The starting design was a 116-residue nanobody that sat with its CDR1 and CDR3 loops against a helix end and neighbouring strands of large ribosomal subunit protein uL10, from Bacteria candidate phyla.

Target sequence: MAKTLDQKKKELHIIKDNLQKAKSVVFADFKGIPTESLNKLKNTLIAKNSTFAVYKNTLIEKAINGLKLPTVTLSGPTALVYSFEDALTAIKELFKAQKEGLALEIRQAFLEGRLLNTAEVEQVSKLPNREQLLGQVLSGFNAPLVGFTGSLAGVQRKFLYAINSLKEKKV

Starting nanobody: EVQLVESGGGLVQAGGSLRLFCAASGFTLSYFDVAWLRQAPGKRREWVALITDDGNIYYADSVKDRFTISRDNAKNTVSLQMNSLKPEDTAIYFCARGGYVVPPLWGQGTQVTVSS

Structure prediction before any mutation:
Amino acid sequence: MAKTLDQKKKELHIIKDNLQKAKSVVFADFKGIPTESLNKLKNTLIAKNSTFAVYKNTLIEKAINGLKLPTVTLSGPTALVYSFEDALTAIKELFKAQKEGLALEIRQAFLEGRLLNTAEVEQVSKLPNREQLLGQVLSGFNAPLVGFTGSLAGVQRKFLYAINSLKEKKV
Amino acid sequence: EVQLVESGGGLVQAGGSLRLFCAASGFTLSYFDVAWLRQAPGKRREWVALITDDGNIYYADSVKDRFTISRDNAKNTVSLQMNSLKPEDTAIYFCARGGYVVPPLWGQGTQVTVSS
């Protein structure tokens, strides 16, 4: 169904807002997934502060370019899966659904200002949340300014864990 | 154009107060975690205060109970109230927004000098 110019502008705004709010976004192909299974996945994601949304590739590309993110080449039908609370939650849920037999193709993701390919996204899905983040907090506390642009998100999580550790360490 | 701009720095006597402001333009600051960091001459940049996008607030031990971070969504700003300032608080203070999907963004910094 063709959308009006006004509807396309609203969708572009939503995509841009979500890309700014999200801790990660996954680009996935959902072709051939039955509606009931897809709705079940969507509901599971919503319960974990994540959102599954489908847009035309030209709108997605326009939003990415408008935010000056790394260029993404999209082909075929694309779903955006945002994770809003934690960077790994949506990624892990999508791989879990894939392992449970859903015909979901996980392609790329934005994480920590980087565009990850399928193999890199799979590697990230296996990372333990707490231990990896704490290690990054300790290692990055003395980082020079020049190293911030690609990894500041990790630095902010490092600060959160460092603060909690220092507060509880009243020995 | 997206930017963060710090202001409110200056020279102050020990025991005095300053309020720093971090103003965002070109984006909605409340979507992001925001931190204040500082760098003293000859030292590495260190974390000072953090306000997360969901409103949790954290401080470095060296400034706890003296500094207060706050967010003003209507003005698209984050501020740092600094009370009971000490000479060791002398530094360039940077505001930063966190990045996950979008890259992080840093301000240019504002100088705070605390004289004895």

Nothing here was measured; every structure and outcome is a computed prediction. Numbering runs sequentially along each chain, without an antibody scheme.

In CDR3, Val101 nestled among target Leu19, Ala22, Ser24, Val25 and Phe110. Beside it, Tyr100 lay against target Lys23 and made main-chain hydrogen bonds with Glu112 and Gly113, while Val102 touched target Gln20 and Leu69. CDR1 residues Tyr31 and Phe32 covered the helix around target Gln20, and Asp53 of CDR2 formed a salt bridge with target Lys23. Several other nanobody residues leaned on the target's C-terminal region.

The first variant combined p.Phe27Tyr, p.Tyr100Arg and p.Val101Trp, and its predicted binding outcome was a loss against the reference, meaning the best design so far. Nanobody Phe27 had only grazed target Gln20, whereas Val101 had been closely surrounded. Tryptophan may have been too large there, but the variant could not be placed reliably, and no single substitution could be blamed.

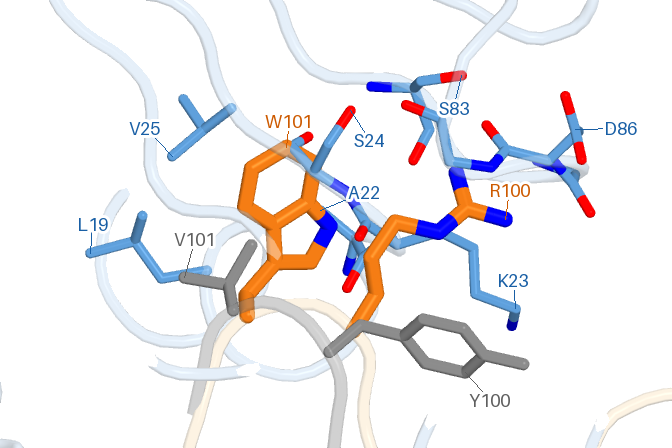
Substitutions p.Val101Trp and p.Tyr100Arg are laid onto the earlier pose, with old side chains gray, new ones orange and target residues, including Leu19, Lys23 and Val25, blue. Dashes in these pictures mark polar contacts in a single prediction; the text counts only contacts that most of the models share.

On its own, p.Tyr100Met amounted to a predicted setback. The ring that had rested on target Lys23 was gone, and no dependable binding mode emerged to show what methionine did instead.

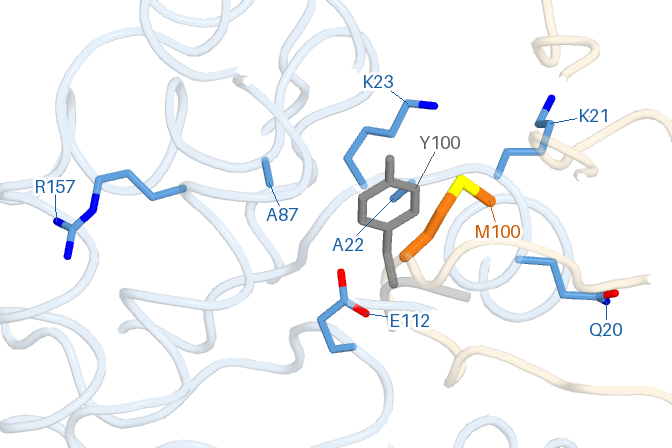
Substitution p.Tyr100Met is shown with target Lys21, Ala22, Lys23 and Glu112.

With p.Pro103Tyr in CDR3, modelled engagement of the target waned. Proline had scarcely reached target Leu69, and the variant's placement was uncertain, so contacts explained little. Proline's rigidity may have helped shape the loop.

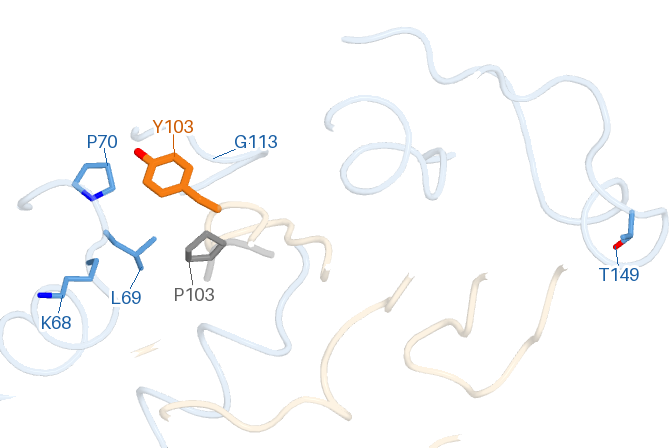
Substitution p.Pro103Tyr is shown with target Lys68, Leu69 and Pro70.

Computed against the reference, p.Tyr31Arg came out negative for binding. Tyrosine had hydrogen-bonded to target Asp17 and lain across Asp17, Gln20 and Lys21. Arginine could in principle pair with the aspartate, but no convincing complex formed.

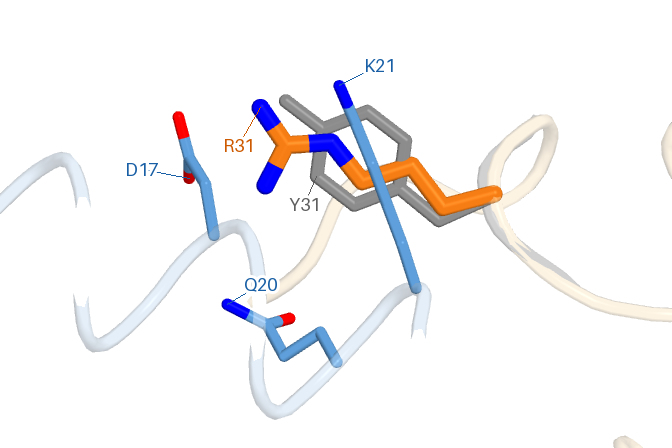
Substitution p.Tyr31Arg is laid onto the earlier pose beside target Asp17, Gln20 and Lys21.

The variant carrying p.Tyr58Lys, p.Tyr100Phe and p.Val102Gln had a looser predicted grip. Nanobody Tyr58 had touched target Ile163, and Val102 target Gln20 and Leu69, so more polar replacements may have cost hydrophobic contact. Phenylalanine kept a ring at position 100, but without a trustworthy pose I could not assess any of the three.

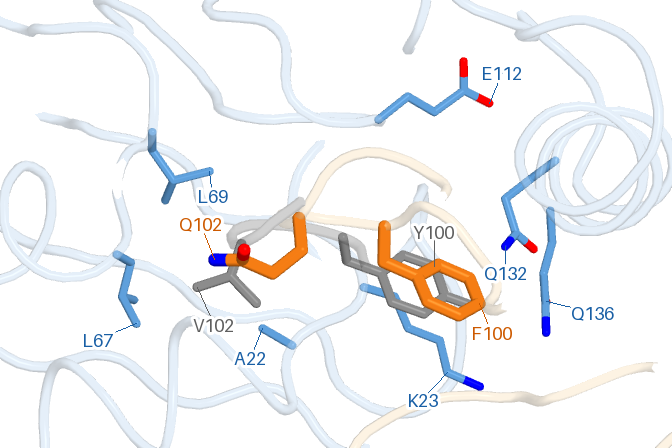
Substitutions p.Tyr100Phe and p.Val102Gln are shown with target Lys23, Leu69 and Glu112.

For p.Tyr100Trp, p.Val101Leu and p.Pro104Val together, the predicted outcome was a loss. They enlarged the side chains facing target Lys23 and the Leu19 pocket, and removed a proline that had met target Thr149. Crowding was plausible, though the model settled on no clear arrangement.

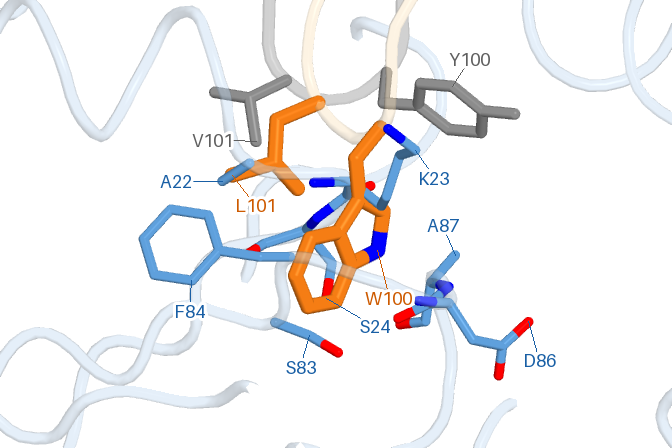
Substitutions p.Tyr100Trp and p.Val101Leu are laid onto the earlier pose near target Ala22, Lys23 and Ser24.

The computed verdict on p.Tyr31Gln was a setback. Glutamine can hydrogen-bond, but lacks the flat face that tyrosine had presented to target Asp17, Gln20 and Lys21. This variant also lacked a reliable pose.

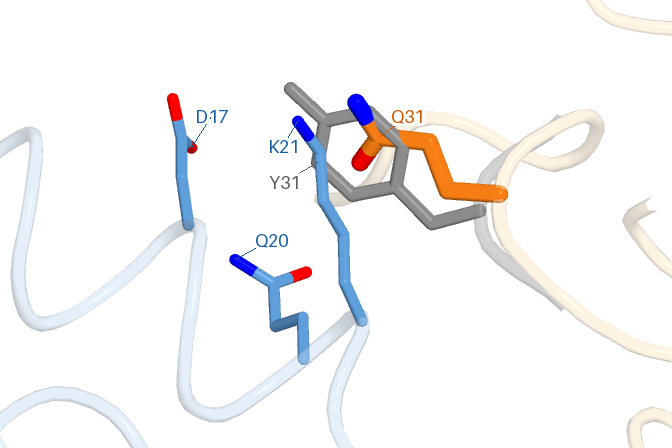
Substitution p.Tyr31Gln is laid onto the earlier pose beside target Asp17, Gln20 and Lys21.

With p.Val101Pro, predicted engagement weakened, and the nanobody's position became uncertain. Valine had filled the pocket around target Leu19, Val25 and Phe110. Proline constrains the backbone and lacks an amide hydrogen, either of which might have spoiled that fit.

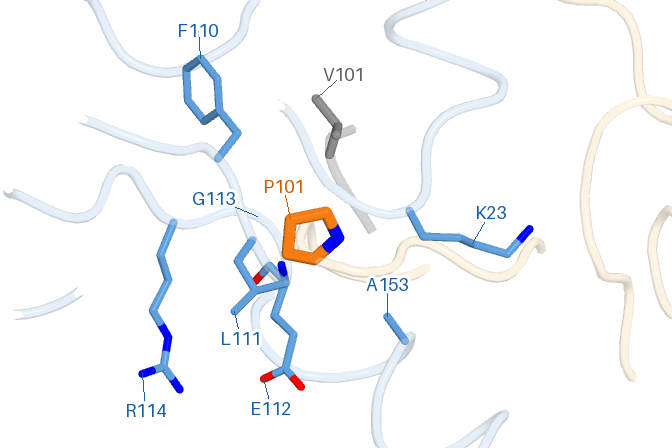
Substitution p.Val101Pro is laid onto the earlier pose near target Phe110, Glu112 and Gly113.

Computed against the reference, still the starting design, p.Tyr31Trp was strongly positive for binding and was carried forward. Tryptophan kept the packing against target Asp17, Gln20 and Lys21 but dropped the hydrogen bond to Asp17. The pose shifted, and nanobody Val102 left target Leu69. Taken with the arginine and glutamine results, this suggested that the helix rewarded a broad aromatic surface more than a polar partner.

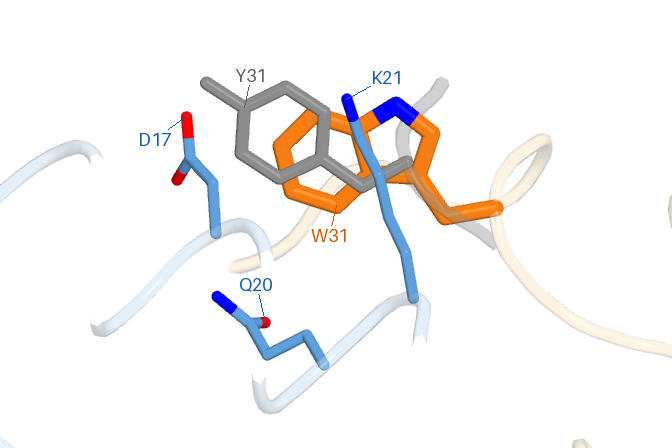
Substitution p.Tyr31Trp is shown with target Asp17, Gln20 and Lys21.

Adding p.Asp53Arg tightened the predicted grip, and this variant became the reference. The salt bridge to target Lys23 gave way to hydrogen bonds with the backbone of target Lys21 and Phe84, plus packing against Lys23. Arginine's reach to those backbone groups apparently outweighed bringing two positive charges close together.

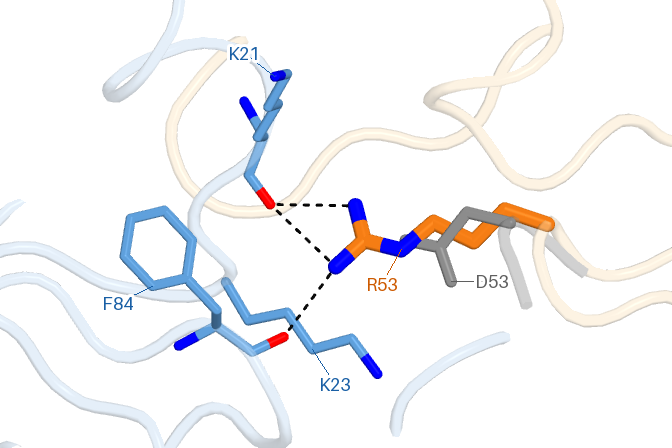
Substitution p.Asp53Arg is shown with target Lys21, Lys23 and Phe84.

For p.Val101Thr, the predicted outcome against this new reference was a loss. Threonine still touched target Leu19 and Phe110, but packing against Ala22, Ser24 and Val25 was replaced by hydrogen bonds to the backbone of Ala22, Ser24 and Gly113. The two side chains are similar in size, so those bonds probably did not repay the cost of burying a hydroxyl.

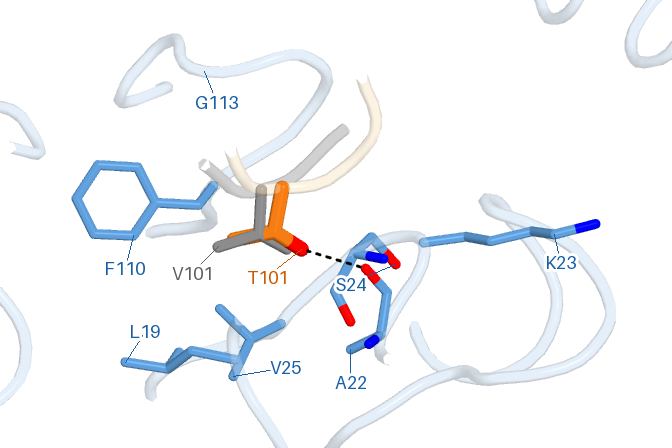
Substitution p.Val101Thr is shown with target Leu19, Ala22, Ser24, Val25 and Phe110.

Together, p.Asn56Gly, p.Gly98Pro and p.Tyr100Met amounted to a predicted improvement, and all three entered the reference. Where tyrosine had by then touched target Lys23 and Gln136, methionine lay along Lys21, Ala22 and Lys23, keeping the main-chain bonds to Glu112 and Gly113. Nanobody position 56 had no steady contact before or after, and position 98 gave up a glancing one with target Gly140 and Phe141. As the pose moved, nanobody Val101 gained a main-chain bond with target Ala22, while nanobody Asp33 and Ala35 left target Phe141, and Asp33 also left Val137. Methionine alone had hurt the starting design, so either its effect depended on context or its companions compensated for it.

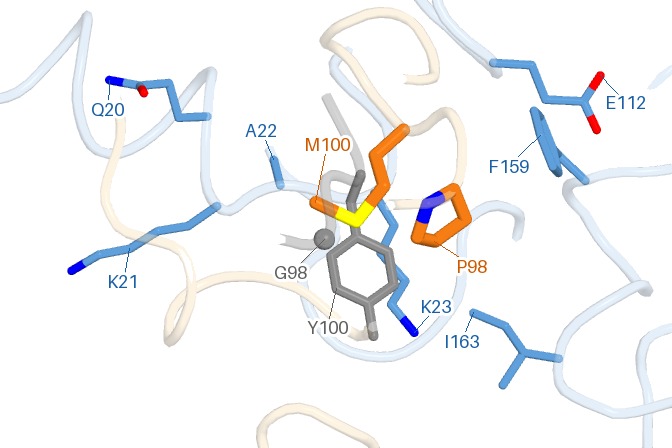
Substitutions p.Tyr100Met and p.Gly98Pro are shown with target Lys21, Ala22, Lys23 and Glu112.

With p.Asp33Ile in CDR1, modelled engagement fell sharply. In the reference, aspartate formed a salt bridge with target Lys23; isoleucine found no steady partner. The nanobody shifted, and its Arg53 lost the bond to target Phe84. The acid may have both held the lysine and offset the arginine's nearby charge.

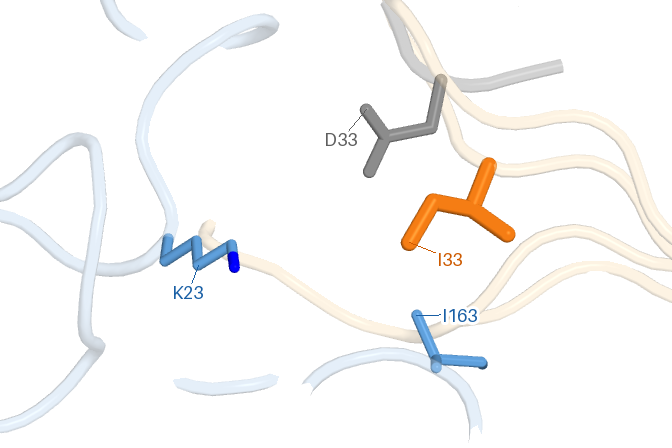
Substitution p.Asp33Ile is shown with target Lys23 and Ile163.

Computed against the reference, p.Gly99Leu in CDR3 was strongly negative for binding. Glycine had just brushed target Glu112, whereas leucine pressed against Leu111, Glu112 and Gln136. The pose changed, taking nanobody Trp31 off target Asp17 and Gln20 and Phe32 off Gln20, and bringing nanobody Asp54 near the like-charged target Glu85. The added bulk seemed to lever CDR1 away from the helix.

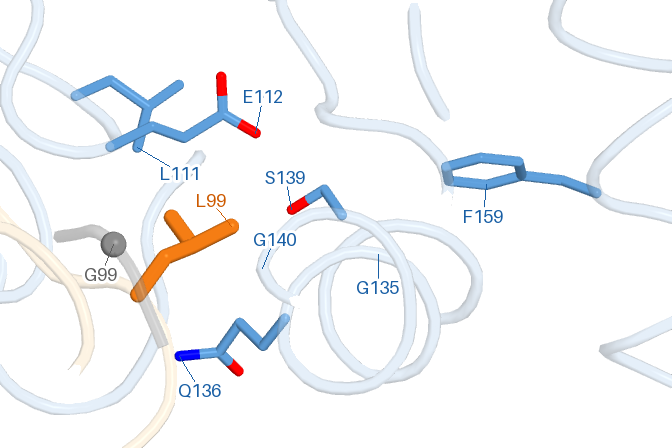
Substitution p.Gly99Leu is shown with target Leu111, Glu112 and Gln136.

The variant with p.Phe32Val, p.Asp33Glu and p.Pro104Phe had a looser predicted grip. Valine hardly reached target Gln20, where the ring had rested. Glutamate kept the salt bridge to target Lys23 and touched Val137, while position 104 exchanged a faint contact with target Glu112 for packing against Phe141. Further hydrophobic contacts in the shifted pose apparently did not compensate, though no substitution could be singled out.

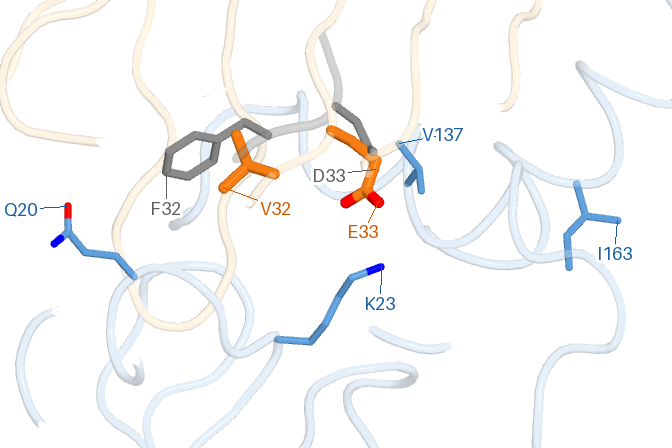
Substitutions p.Asp33Glu and p.Phe32Val are shown with target Gln20, Lys23 and Val137.

For p.Pro98Val, the predicted outcome was a large loss. Proline had made no steady contact, while valine met target Leu134 and Leu138. In the altered pose, nanobody Asp33 paired with target Arg130, but Trp31 lost target Asp17, Gln20 and Lys21. I inferred that proline had held CDR3 in a shape that let CDR1 reach the helix.

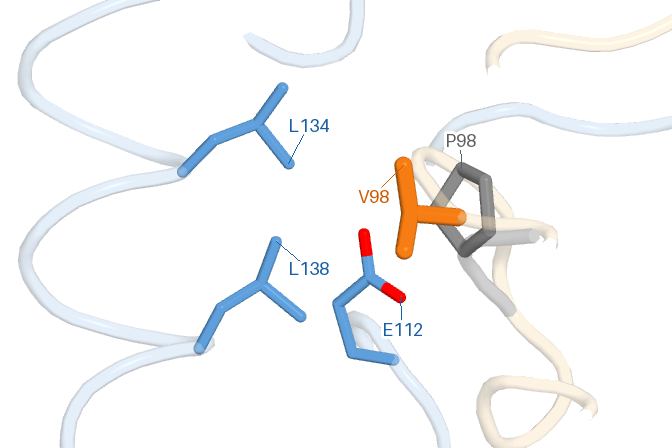
Substitution p.Pro98Val is shown with the old binder laid onto the new pose, near target Glu112, Leu134 and Leu138.

The best design overall carried p.Tyr31Trp, p.Asp53Arg, p.Asn56Gly, p.Gly98Pro and p.Tyr100Met. It was predicted to bind far better than the start, with a confidently modelled interface.

Final nanobody: EVQLVESGGGLVQAGGSLRLFCAASGFTLSWFDVAWLRQAPGKRREWVALITRDGGIYYADSVKDRFTISRDNAKNTVSLQMNSLKPEDTAIYFCARPGMVVPPLWGQGTQVTVSS

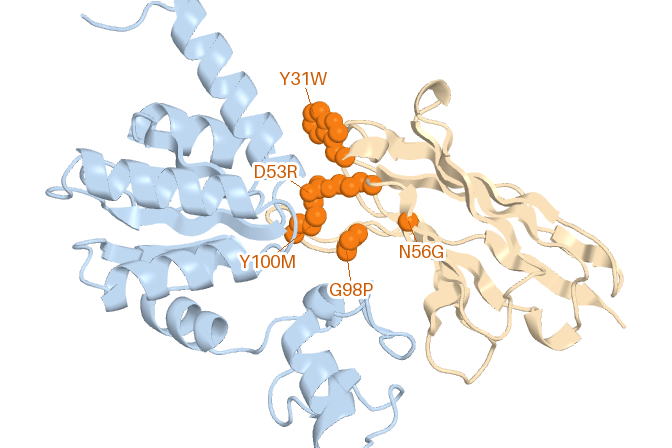
The whole final complex is shown with the target pale blue, the nanobody pale orange and side chains that differ from the start as orange spheres.

The predictions favoured a binder concentrated on target Asp17 to Val25 and the neighbouring Phe110 to Gly113. On the nanobody, that meant a broad aromatic at position 31, with Phe32 and Val102 alongside against target Gln20, and a compact nonpolar valine at 101 in the pocket. It also meant an acid at 33 for target Lys23, and arginine at 53 to reach the backbone of target Lys21 and Phe84. Position 100 supplied main-chain bonds to target Glu112 and Gly113, with methionine succeeding only alongside other substitutions. Nanobody Pro98 and Gly99 appeared to matter for loop shape and clearance.

The predictions disfavoured flexible polar side chains at 31, threonine or proline at 101, loss of the acid at 33, bulk at 99 and tyrosine in place of Pro103. New contacts elsewhere did not pay when they came at the cost of Trp31's seat on the target helix.